# Nanobody edits at a site on a Gemella YopX domain protein

A loop tryptophan, with a phenylalanine beside it and acidic residues nearby, marked the site studied on the YopX protein domain-containing protein from Gemella. The binder was a nanobody (VHH). All structures and outcomes below were computed, and none was measured experimentally.

Target (possibly one domain of the protein): MLPPKIYVKDRKKVYDVECLNFDNKTVGFHDKHGFLYLFNFEEVIFMENTGFKDKNGNNIYEGDIVKCHNKYSEIRKNVMGEYYLGYRGLVEEDLWFTNTISEVVGNIFENDFKF

Starting nanobody: QVQLQESGGGLVQAGGSLRLSCAASGSTSSIGSMGWYRQAPGKEREQVAGIFSSGYTAYADSVKGRFTISRDNDTVYLQMNSLKPEDTAVYYCAAKSRLVSEYGKSELYWGQGTQVTVSS

Backbone model:
Amino acid sequence: MLPPKIYVKDRKKVYDVECLNFDNKTVGFHDKHGFLYLFNFEEVIFMENTGFKDKNGNNIYEGDIVKCHNKYSEIRKNVMGEYYLGYRGLVEEDLWFTNTISEVVGNIFENDFKF
Amino acid sequence: QVQLQESGGGLVQAGGSLRLSCAASGSTSSIGSMGWYRQAPGKEREQVAGIFSSGYTAYADSVKGRFTISRDNDTVYLQMNSLKPEDTAVYYCAAKSRLVSEYGKSELYWGQGTQVTVSS
């Protein structure tokens, strides 16, 4: 199972997930000082790992913003479970083929997605 | 509903060139992207080169500057120059149907493969 990222609503920031407890419905990470922070599931938005890597070898997550051919697109998943590059509400390209020329540059939670 | 047929493989000396072709037939109007993959014995199939419906191309780092993908309608080509023994593999053509909606499903089609062998 590939770990997701989380957007922590109160912090307005995205973090790598280091621990996840389904019994307590909590998810968390350690800060740069080594302190563990835990959040209830309702305090976060999960960003699913797509299983694809960008051109630099970085994992691509749902909600990421990628640069591809000097165009910025949001990584989305359709109702059939296919990941794609979204642009202005439209399907631009699916991710399966384009990931090798895409570069993760941000995400929709932390960055102003204007095109 | 799409069939892909590769051609142009063979045996070539290191430093030589080959041109692979892949012709698509059937419901080809739905094809968005086409590309080439390869699989060497004992290795996983890897992406080599792709060409998107937009006309943009992508290449694996190991072939950049040596291989060129191009497309003429429903036929995709791979010009392979400066071939190395490491390029020895079965080369597969692939085509993916255009994903056009939130409810669409994109189909992936594979050719049967063509052997490329590069001798020292």
């Amino acid at each position: 199972m590939l770990p997701p990222k989380i957007y922590v609503k109160d912090r307005k920031k995205v973090y790598d997930v280091e621990c996840l407890n389904f019994d307590n419905k909590t998810v968390g990470f350690h800060d740069k000082h080594g302190f563990l922070y835990l959040f209830n599931f309702e305090e976060v938005i999960f960003m699913e790992n797509t299983g694809f890597k960008d051109k630099n070898g970085n994992n691509i997550y749902e909600g990421d913003i990628v640069k591809c051919h000097n165009k910025y697109s949001e990584i989305r998943k359709n109702v059939m479970g296919e990941y794609y590059l979204g642009y202005r509400g439209l399907v631009e390209e699916d991710l399966w083929f384009t990931n090798t020329i895409s570069e993760v540059v941000g995400n929709i939670f932390e960055n102003d997605f204007k095109f | 509903q799409v069939q892909l047929q590769e051609s142009g493989g063979g045996l070539v000396q290191a430093g030589g060139s080959l041109r692979l072709s892949c012709a698509a037939s059937g419901s080809t109007s739905s094809i968005g992207s086409m590309g080439w993959y390869r699989q060497a014995p004992g290795k996983e199939r890897e992406q080599v080169a792709g060409i998107f419906s937009s006309g943009y191309t992508a290449y694996a780092d190991s072939v950049k500057g040596r291989f060129t993908i191009s497309r003429d309608n429903d036929t995709v080509y791979l010009q392979m120059n400066s071939l190395k023994p490491e390029d020895t593999a079965v080369y597969y053509c692939a085509a993916k149907s255009r994903l056009v909606s939130e409810y669409g499903k994109s189909e992936l089609y594979w050719g049967q493969g063509t052997q490329v062998t590069v001798s020292s």

Numbering is sequential along each chain and follows no antibody scheme. Edited residues belong to the binder, and the residues they contact belong to the target. Each variant was built on, and compared with, the best design so far.

## Y56W and G104N

Tyr56 in CDR2 lay against His69, and the backbone of Gly104 in CDR3 hydrogen-bonded to Asn78. The edits appeared beneficial to predicted binding and were carried forward. Trp56 reached Cys68 as well as His69, while Asn104 kept the backbone bond. The larger ring may have covered more surface, although neither edit was tested alone.

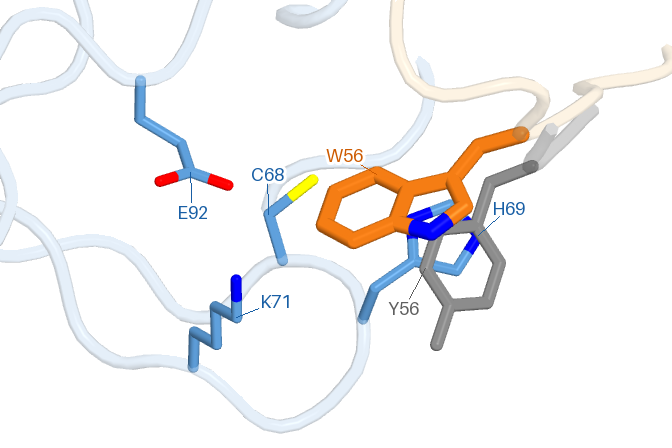
Y56W near target Cys68 and His69, with the old side chain gray, the new one orange and target residues blue. In every panel, a dashed line is a polar contact in that particular model; the discussion ignores those that don't recur across predictions.

## S33F and S101Q

Ser33 in CDR1 touched Phe97, and the backbone of Ser101 in CDR3 bonded to Asn78. With these edits, recognition of the target was predicted to deteriorate sharply. No reliable pose emerged. A rigid phenyl ring may have crowded the target's aromatic pair, or glutamine may have disturbed CDR3.

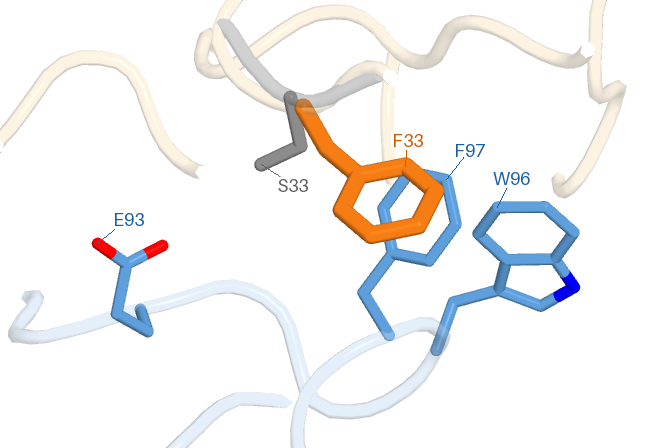
S33F, laid onto the earlier design's pose, beside target Trp96 and Phe97.

## S101F and S106A

In CDR3, Ser101 made its backbone bond to Asn78, while Ser106 bonded to Glu82 through its backbone and also to Asp94. For this variant, predicted affinity fell, and its placement was uncertain. Alanine lacks a hydroxyl to offer the acidic patch, and phenylalanine may have been too bulky.

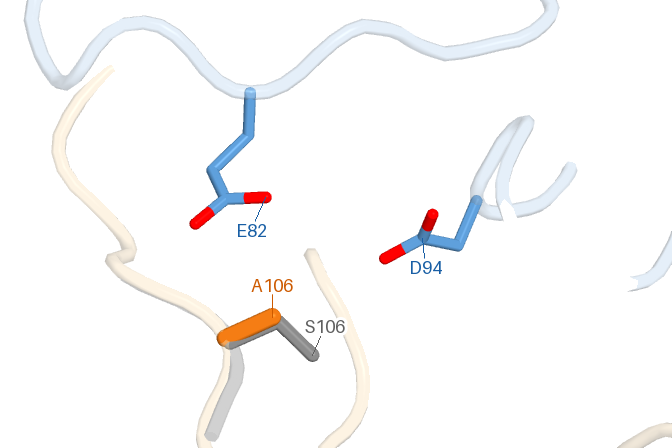
S106A near target Glu82 and Asp94.

## W56Y and N104P

Trp56 contacted Cys68 and His69, and Asn104 held the backbone bond to Asn78. These edits appeared detrimental to modelled binding. Tyr56 retained only His69, and Pro104, lacking an amide hydrogen, made no lasting contact. The backbone of binder Val100 bonded to Asn78 instead of Ser101, and binder Lys96 lost its salt bridge to Glu82, suggesting that CDR3 had shifted.

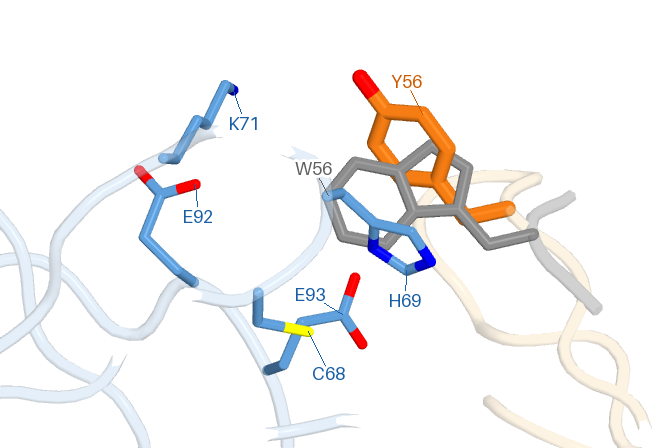
W56Y near target Cys68 and His69.

## S33A and K96R

Ser33 touched Phe97. Lys96 in CDR3 formed salt bridges with Glu82 and Asp94 and rested against Trp96 and Phe97. Recognition was expected to deteriorate once these edits were made. Ala33 touched Trp96 instead, and Arg96 kept both salt bridges but left Phe97. Preserving the charge may not have made up for poorer coverage of that ring.

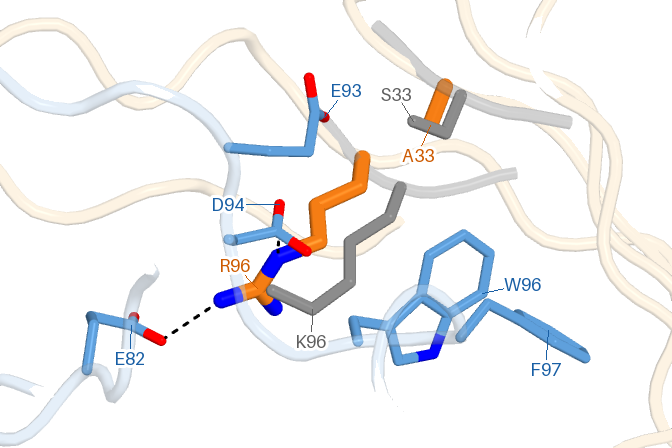
K96R and S33A near target Glu82, Asp94, Trp96 and Phe97.

## S101W and E102L

Ser101 bonded to Asn78. Glu102 in CDR3 formed a salt bridge with Arg76, touched Asn78, hydrogen-bonded to Tyr84 and paired backbones with Val79. Computed affinity dropped for this variant, which had no dependable pose. Leucine cannot replace the carboxylate's polar interactions, and tryptophan may have added crowding.

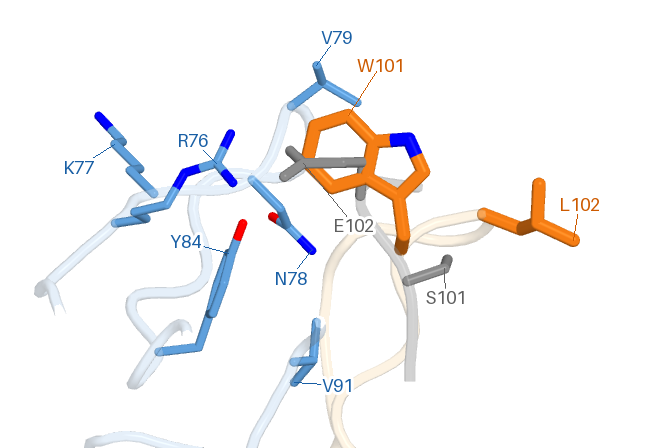
E102L and S101W, laid onto the earlier design's pose, near target Arg76, Asn78 and Tyr84.

## W56F and V100L

Trp56 spanned Cys68 and His69, while Val100 in CDR3 only grazed Val91. The pair appeared unfavorable for predicted binding. Phe56 kept His69 alone, and Leu100 remained marginal. The smaller ring seemed the likelier cause, since the longer aliphatic chain left its contact unchanged.

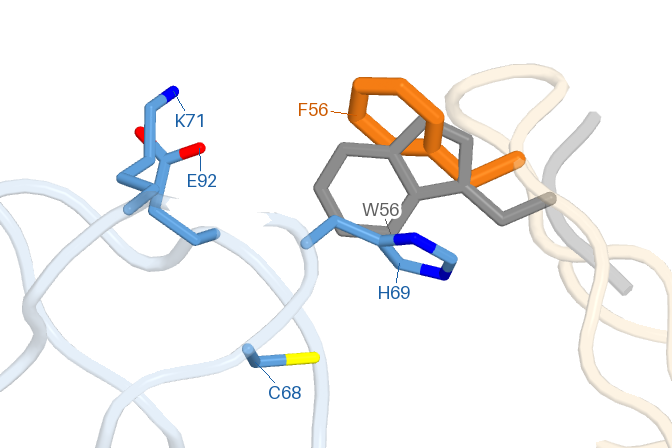
W56F near target Cys68 and His69.

## F52Q and K96I

Phe52 in CDR2 lay against Phe97, Thr98 and Ile101, and Lys96 bridged Glu82 and Asp94. With both replaced, recognition was predicted to worsen greatly, and the complex could not be modelled with confidence. Losing either the ring on a largely nonpolar surface or the positive charge between two acids could explain this.

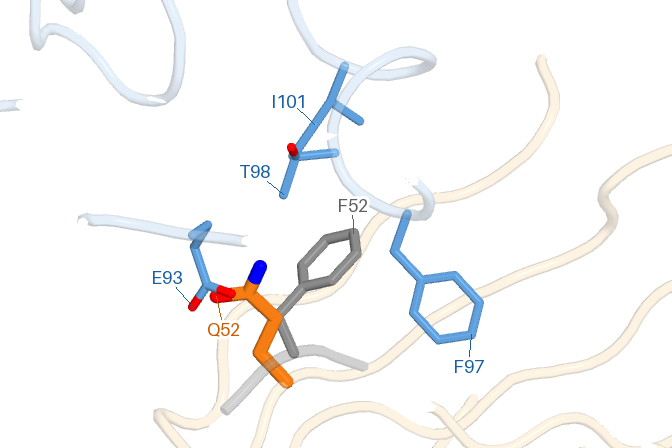
F52Q, laid onto the earlier design's pose, near target Phe97, Thr98 and Ile101.

## E102Q and S106N

Glu102 engaged Arg76, Asn78, Val79 and Tyr84, while Ser106 bonded to Glu82 and Asp94. For this variant, predicted affinity fell steeply, with no reliable pose. Glutamine preserves glutamate's shape but cannot form its salt bridge, and asparagine may have fitted poorly in the serine's space.

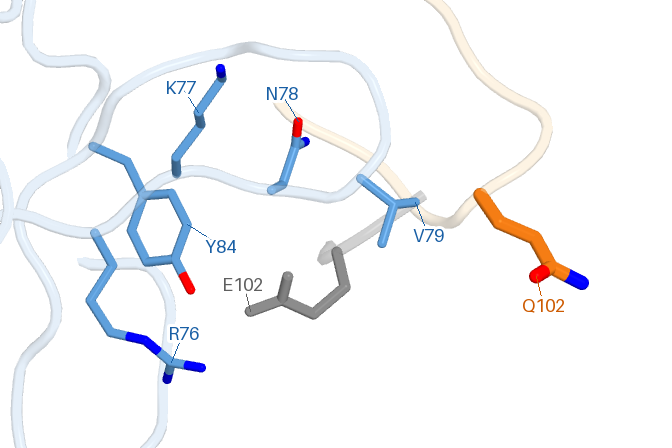
E102Q, laid onto the earlier design's pose, near target Arg76 and Tyr84.

## Y103I and L108S

In CDR3, Tyr103 rested on Val79 and Leu108 on Trp96. The edits appeared highly detrimental to computed binding, leaving the binder's position unresolved. Both shortened side chains that covered nonpolar target residues, which probably weakened the packing.

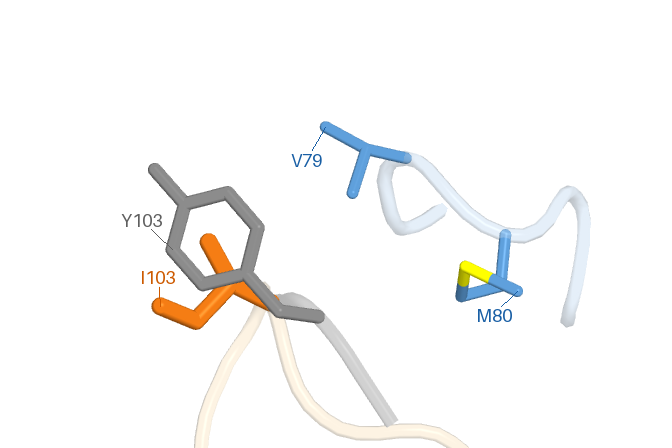
Y103I near target Val79 and Met80.

## F52Y and A58V

Phe52 contacted Phe97, Thr98 and Ile101, and Ala58, also in CDR2, touched Ile101. Recognition was expected to deteriorate markedly with these edits. No trustworthy pose was obtained. An added hydroxyl and a branched side chain are modest changes, so the surface around target Ile101 may have had little spare room.

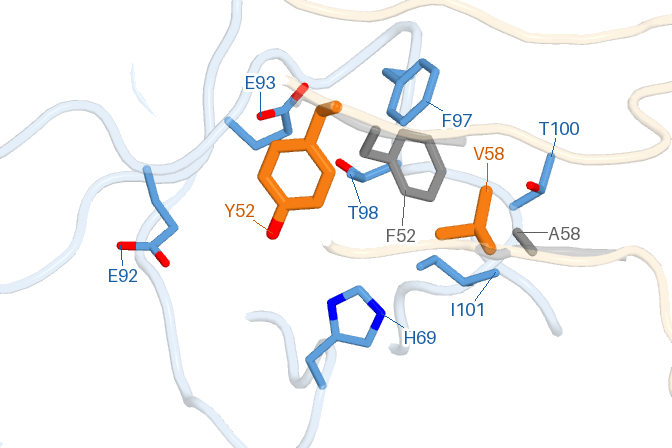
F52Y and A58V near target Phe97, Thr98 and Ile101.

## N104Q and L108Q

Asn104 bonded to Asn78 through its backbone, and Leu108 lay on Trp96. Modelled affinity declined for this variant, and its pose was uncertain. A polar amide probably suited the target's indole less well than leucine did, though the longer residue at 104 may have contributed.

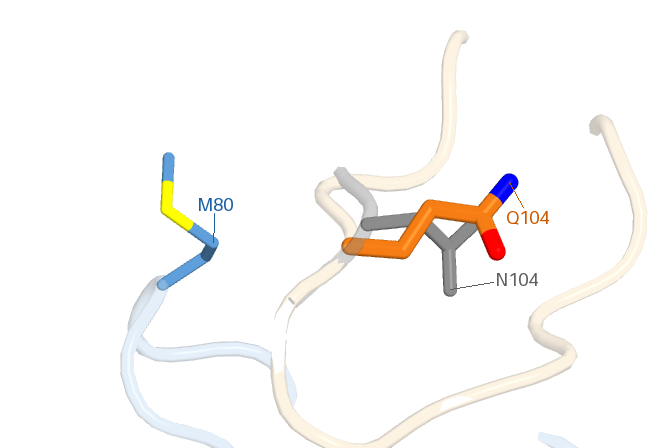
N104Q near target Met80.

## K105W and L108K

Lys105 in CDR3 leaned on Met80, and Leu108 on Trp96. These edits appeared very damaging to predicted binding, and no convincing complex resulted. Lysine at 108 would bring a charge to a nonpolar contact, while tryptophan at 105 would replace a flexible chain with rigid bulk.

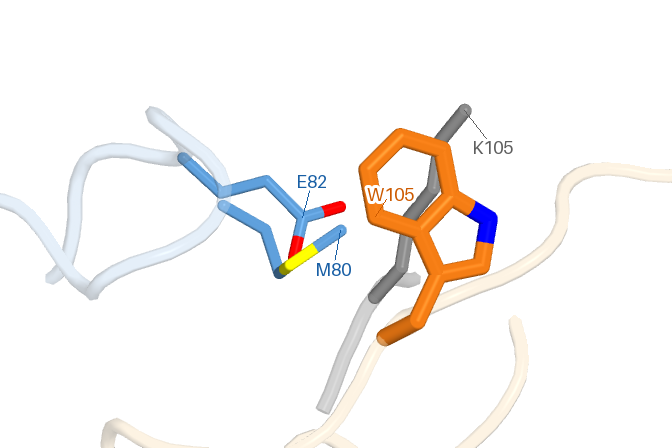
K105W near target Met80 and Glu82.

## W56F and N104P

Trp56 touched Cys68 and His69, and Asn104 bonded to Asn78. With these edits, recognition was predicted to deteriorate. Phe56 missed Cys68, and Pro104 had no stable contact. Binder Val100 again replaced Ser101 in bonding to Asn78, and binder Glu102 lost its salt bridge to Arg76. Both proline variants therefore suggested a distorted CDR3.

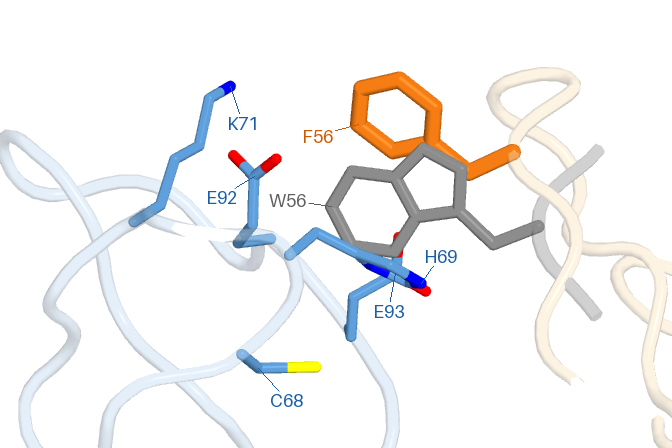
W56F near target Cys68, His69 and Glu93.

## W56S and K105I

Trp56 covered Cys68 and His69, while Lys105 contacted Met80. For this variant, expected affinity fell sharply, and the binder could not be placed reliably. Serine removed the ring altogether, and the branched isoleucine may have matched Met80 less readily than the flexible lysine.

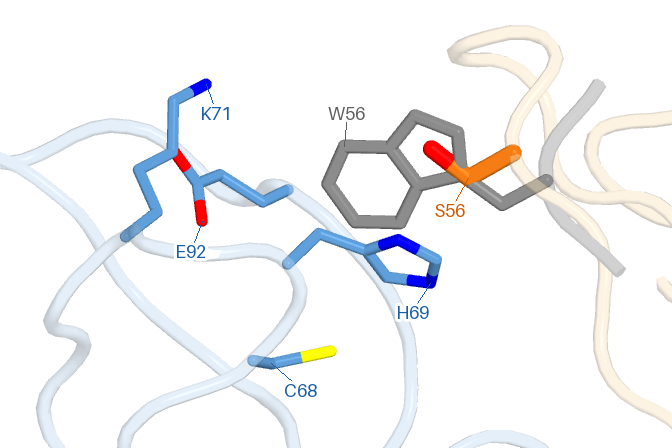
W56S near target Cys68 and His69.

## G35I and N104I

Gly35 in CDR1 brushed Phe97, and Asn104 made its backbone bond to Asn78. The edits appeared detrimental to modelled binding, with no dependable pose. Isoleucine may have lacked room at 35, or restricted the backbone at 104, where glycine and asparagine both permit unusual turn geometries.

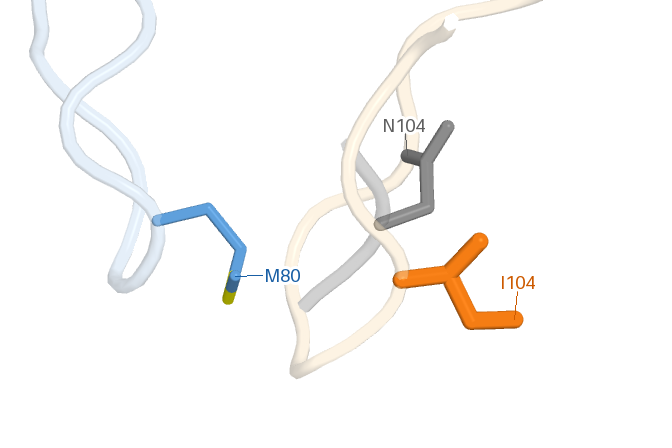
N104I near target Met80.

## S33I and M34Y

Ser33 touched Phe97, which the neighboring Met34 only skimmed. With these edits, recognition was predicted to improve greatly, and both were carried forward. Ile33 contacted both Trp96 and Phe97, whereas Tyr34 made no persistent target contact. Binder Gln47, in the framework, gained a hydrogen bond to Asn99, although binder Trp56 left Cys68 and binder Leu99 left Val91. A medium-sized aliphatic chain plausibly fitted the aromatic pair better than serine, alanine or phenylalanine, but an indirect contribution from Tyr34 remained possible.

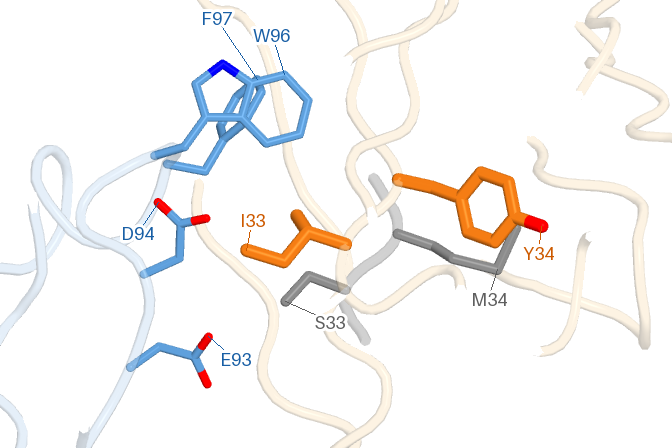
S33I and M34Y near target Trp96 and Phe97.

## S54R and S97T

Neither Ser54 in CDR2 nor Ser97 in CDR3 had a lasting target contact. For this variant, predicted affinity rose, and both edits were retained. Arg54 formed salt bridges with Glu92 and Glu93 and hydrogen-bonded to the Glu92 backbone. Binder Trp56 regained Cys68 and also reached Glu93. Thr97 made no stable contact, so the added charge pairing was the likelier explanation.

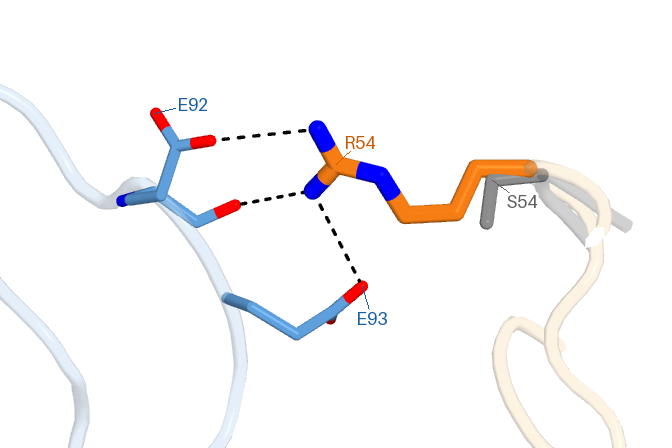
S54R near target Glu92 and Glu93.

## I33S and V100T

Ile33 lay against Trp96 and Phe97, and Val100 grazed Val91. The edits appeared strongly detrimental to predicted binding. Ser33 kept only Trp96, while Thr100 stayed peripheral. Binder Gln47 lost its bond to Asn99, and binder Arg54 lost its bond to the Glu92 backbone and approached the like-charged Lys71. New contacts with Glu93 and Ile101 apparently did not compensate. Because Tyr34 was still present, this supported a role for Ile33 without isolating it.

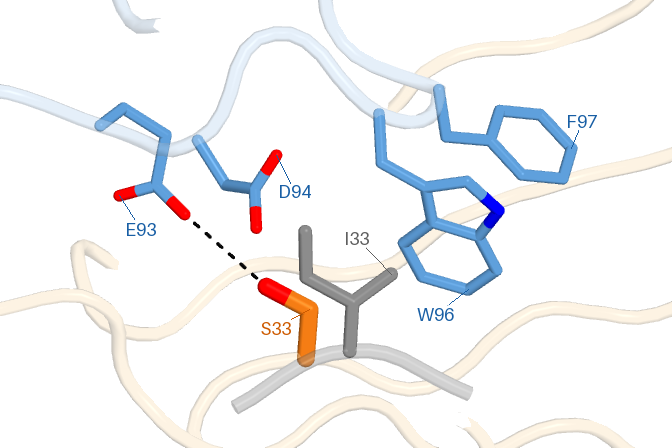
I33S near target Trp96 and Phe97.

## The best design and what the predictions favor

The best design overall carried S33I, M34Y, S54R, Y56W, S97T and G104N. It was predicted to bind far better than the starting nanobody, and its interface was modelled with confidence.

Final nanobody: QVQLQESGGGLVQAGGSLRLSCAASGSTSSIGIYGWYRQAPGKEREQVAGIFSRGWTAYADSVKGRFTISRDNDTVYLQMNSLKPEDTAVYYCAAKTRLVSEYNKSELYWGQGTQVTVSS

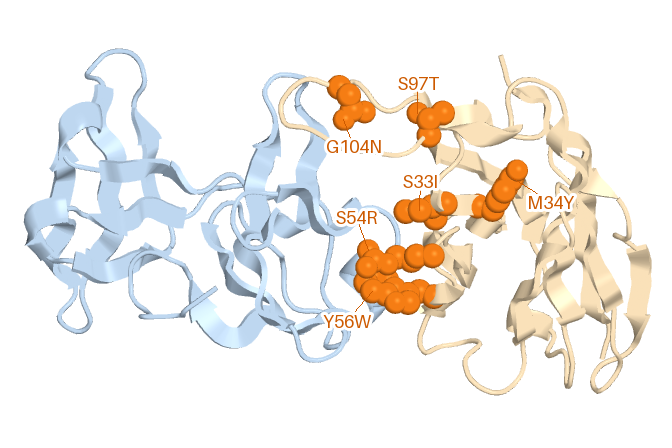
The final complex, with the target pale blue, the binder pale orange and side chains that differ from the start as orange spheres.

The predictions favored close nonpolar packing around target Trp96 and Phe97, supplied by binder Ile33, Tyr37, Phe52 and Leu108, and a large ring, binder Trp56, over target Cys68 and His69. They also favored complementary charges: binder Lys96 between target Glu82 and Asp94, binder Arg54 beside target Glu92 and Glu93, and binder Glu102 facing target Arg76. In CDR3, the preferred arrangement kept Ser101, Asn104 and Ser106 making backbone bonds to target Asn78 or Glu82, with Tyr103 and Lys105 covering target Val79 and Met80.

Since edits always came in pairs, the cautions for individual positions are inferences. On the binder, the predictions argued against smaller residues at 56, very small or aromatic residues at 33, polar residues at 108, proline at 104, lost charge at 96 or 102, and added bulk at 52, 58 or 101.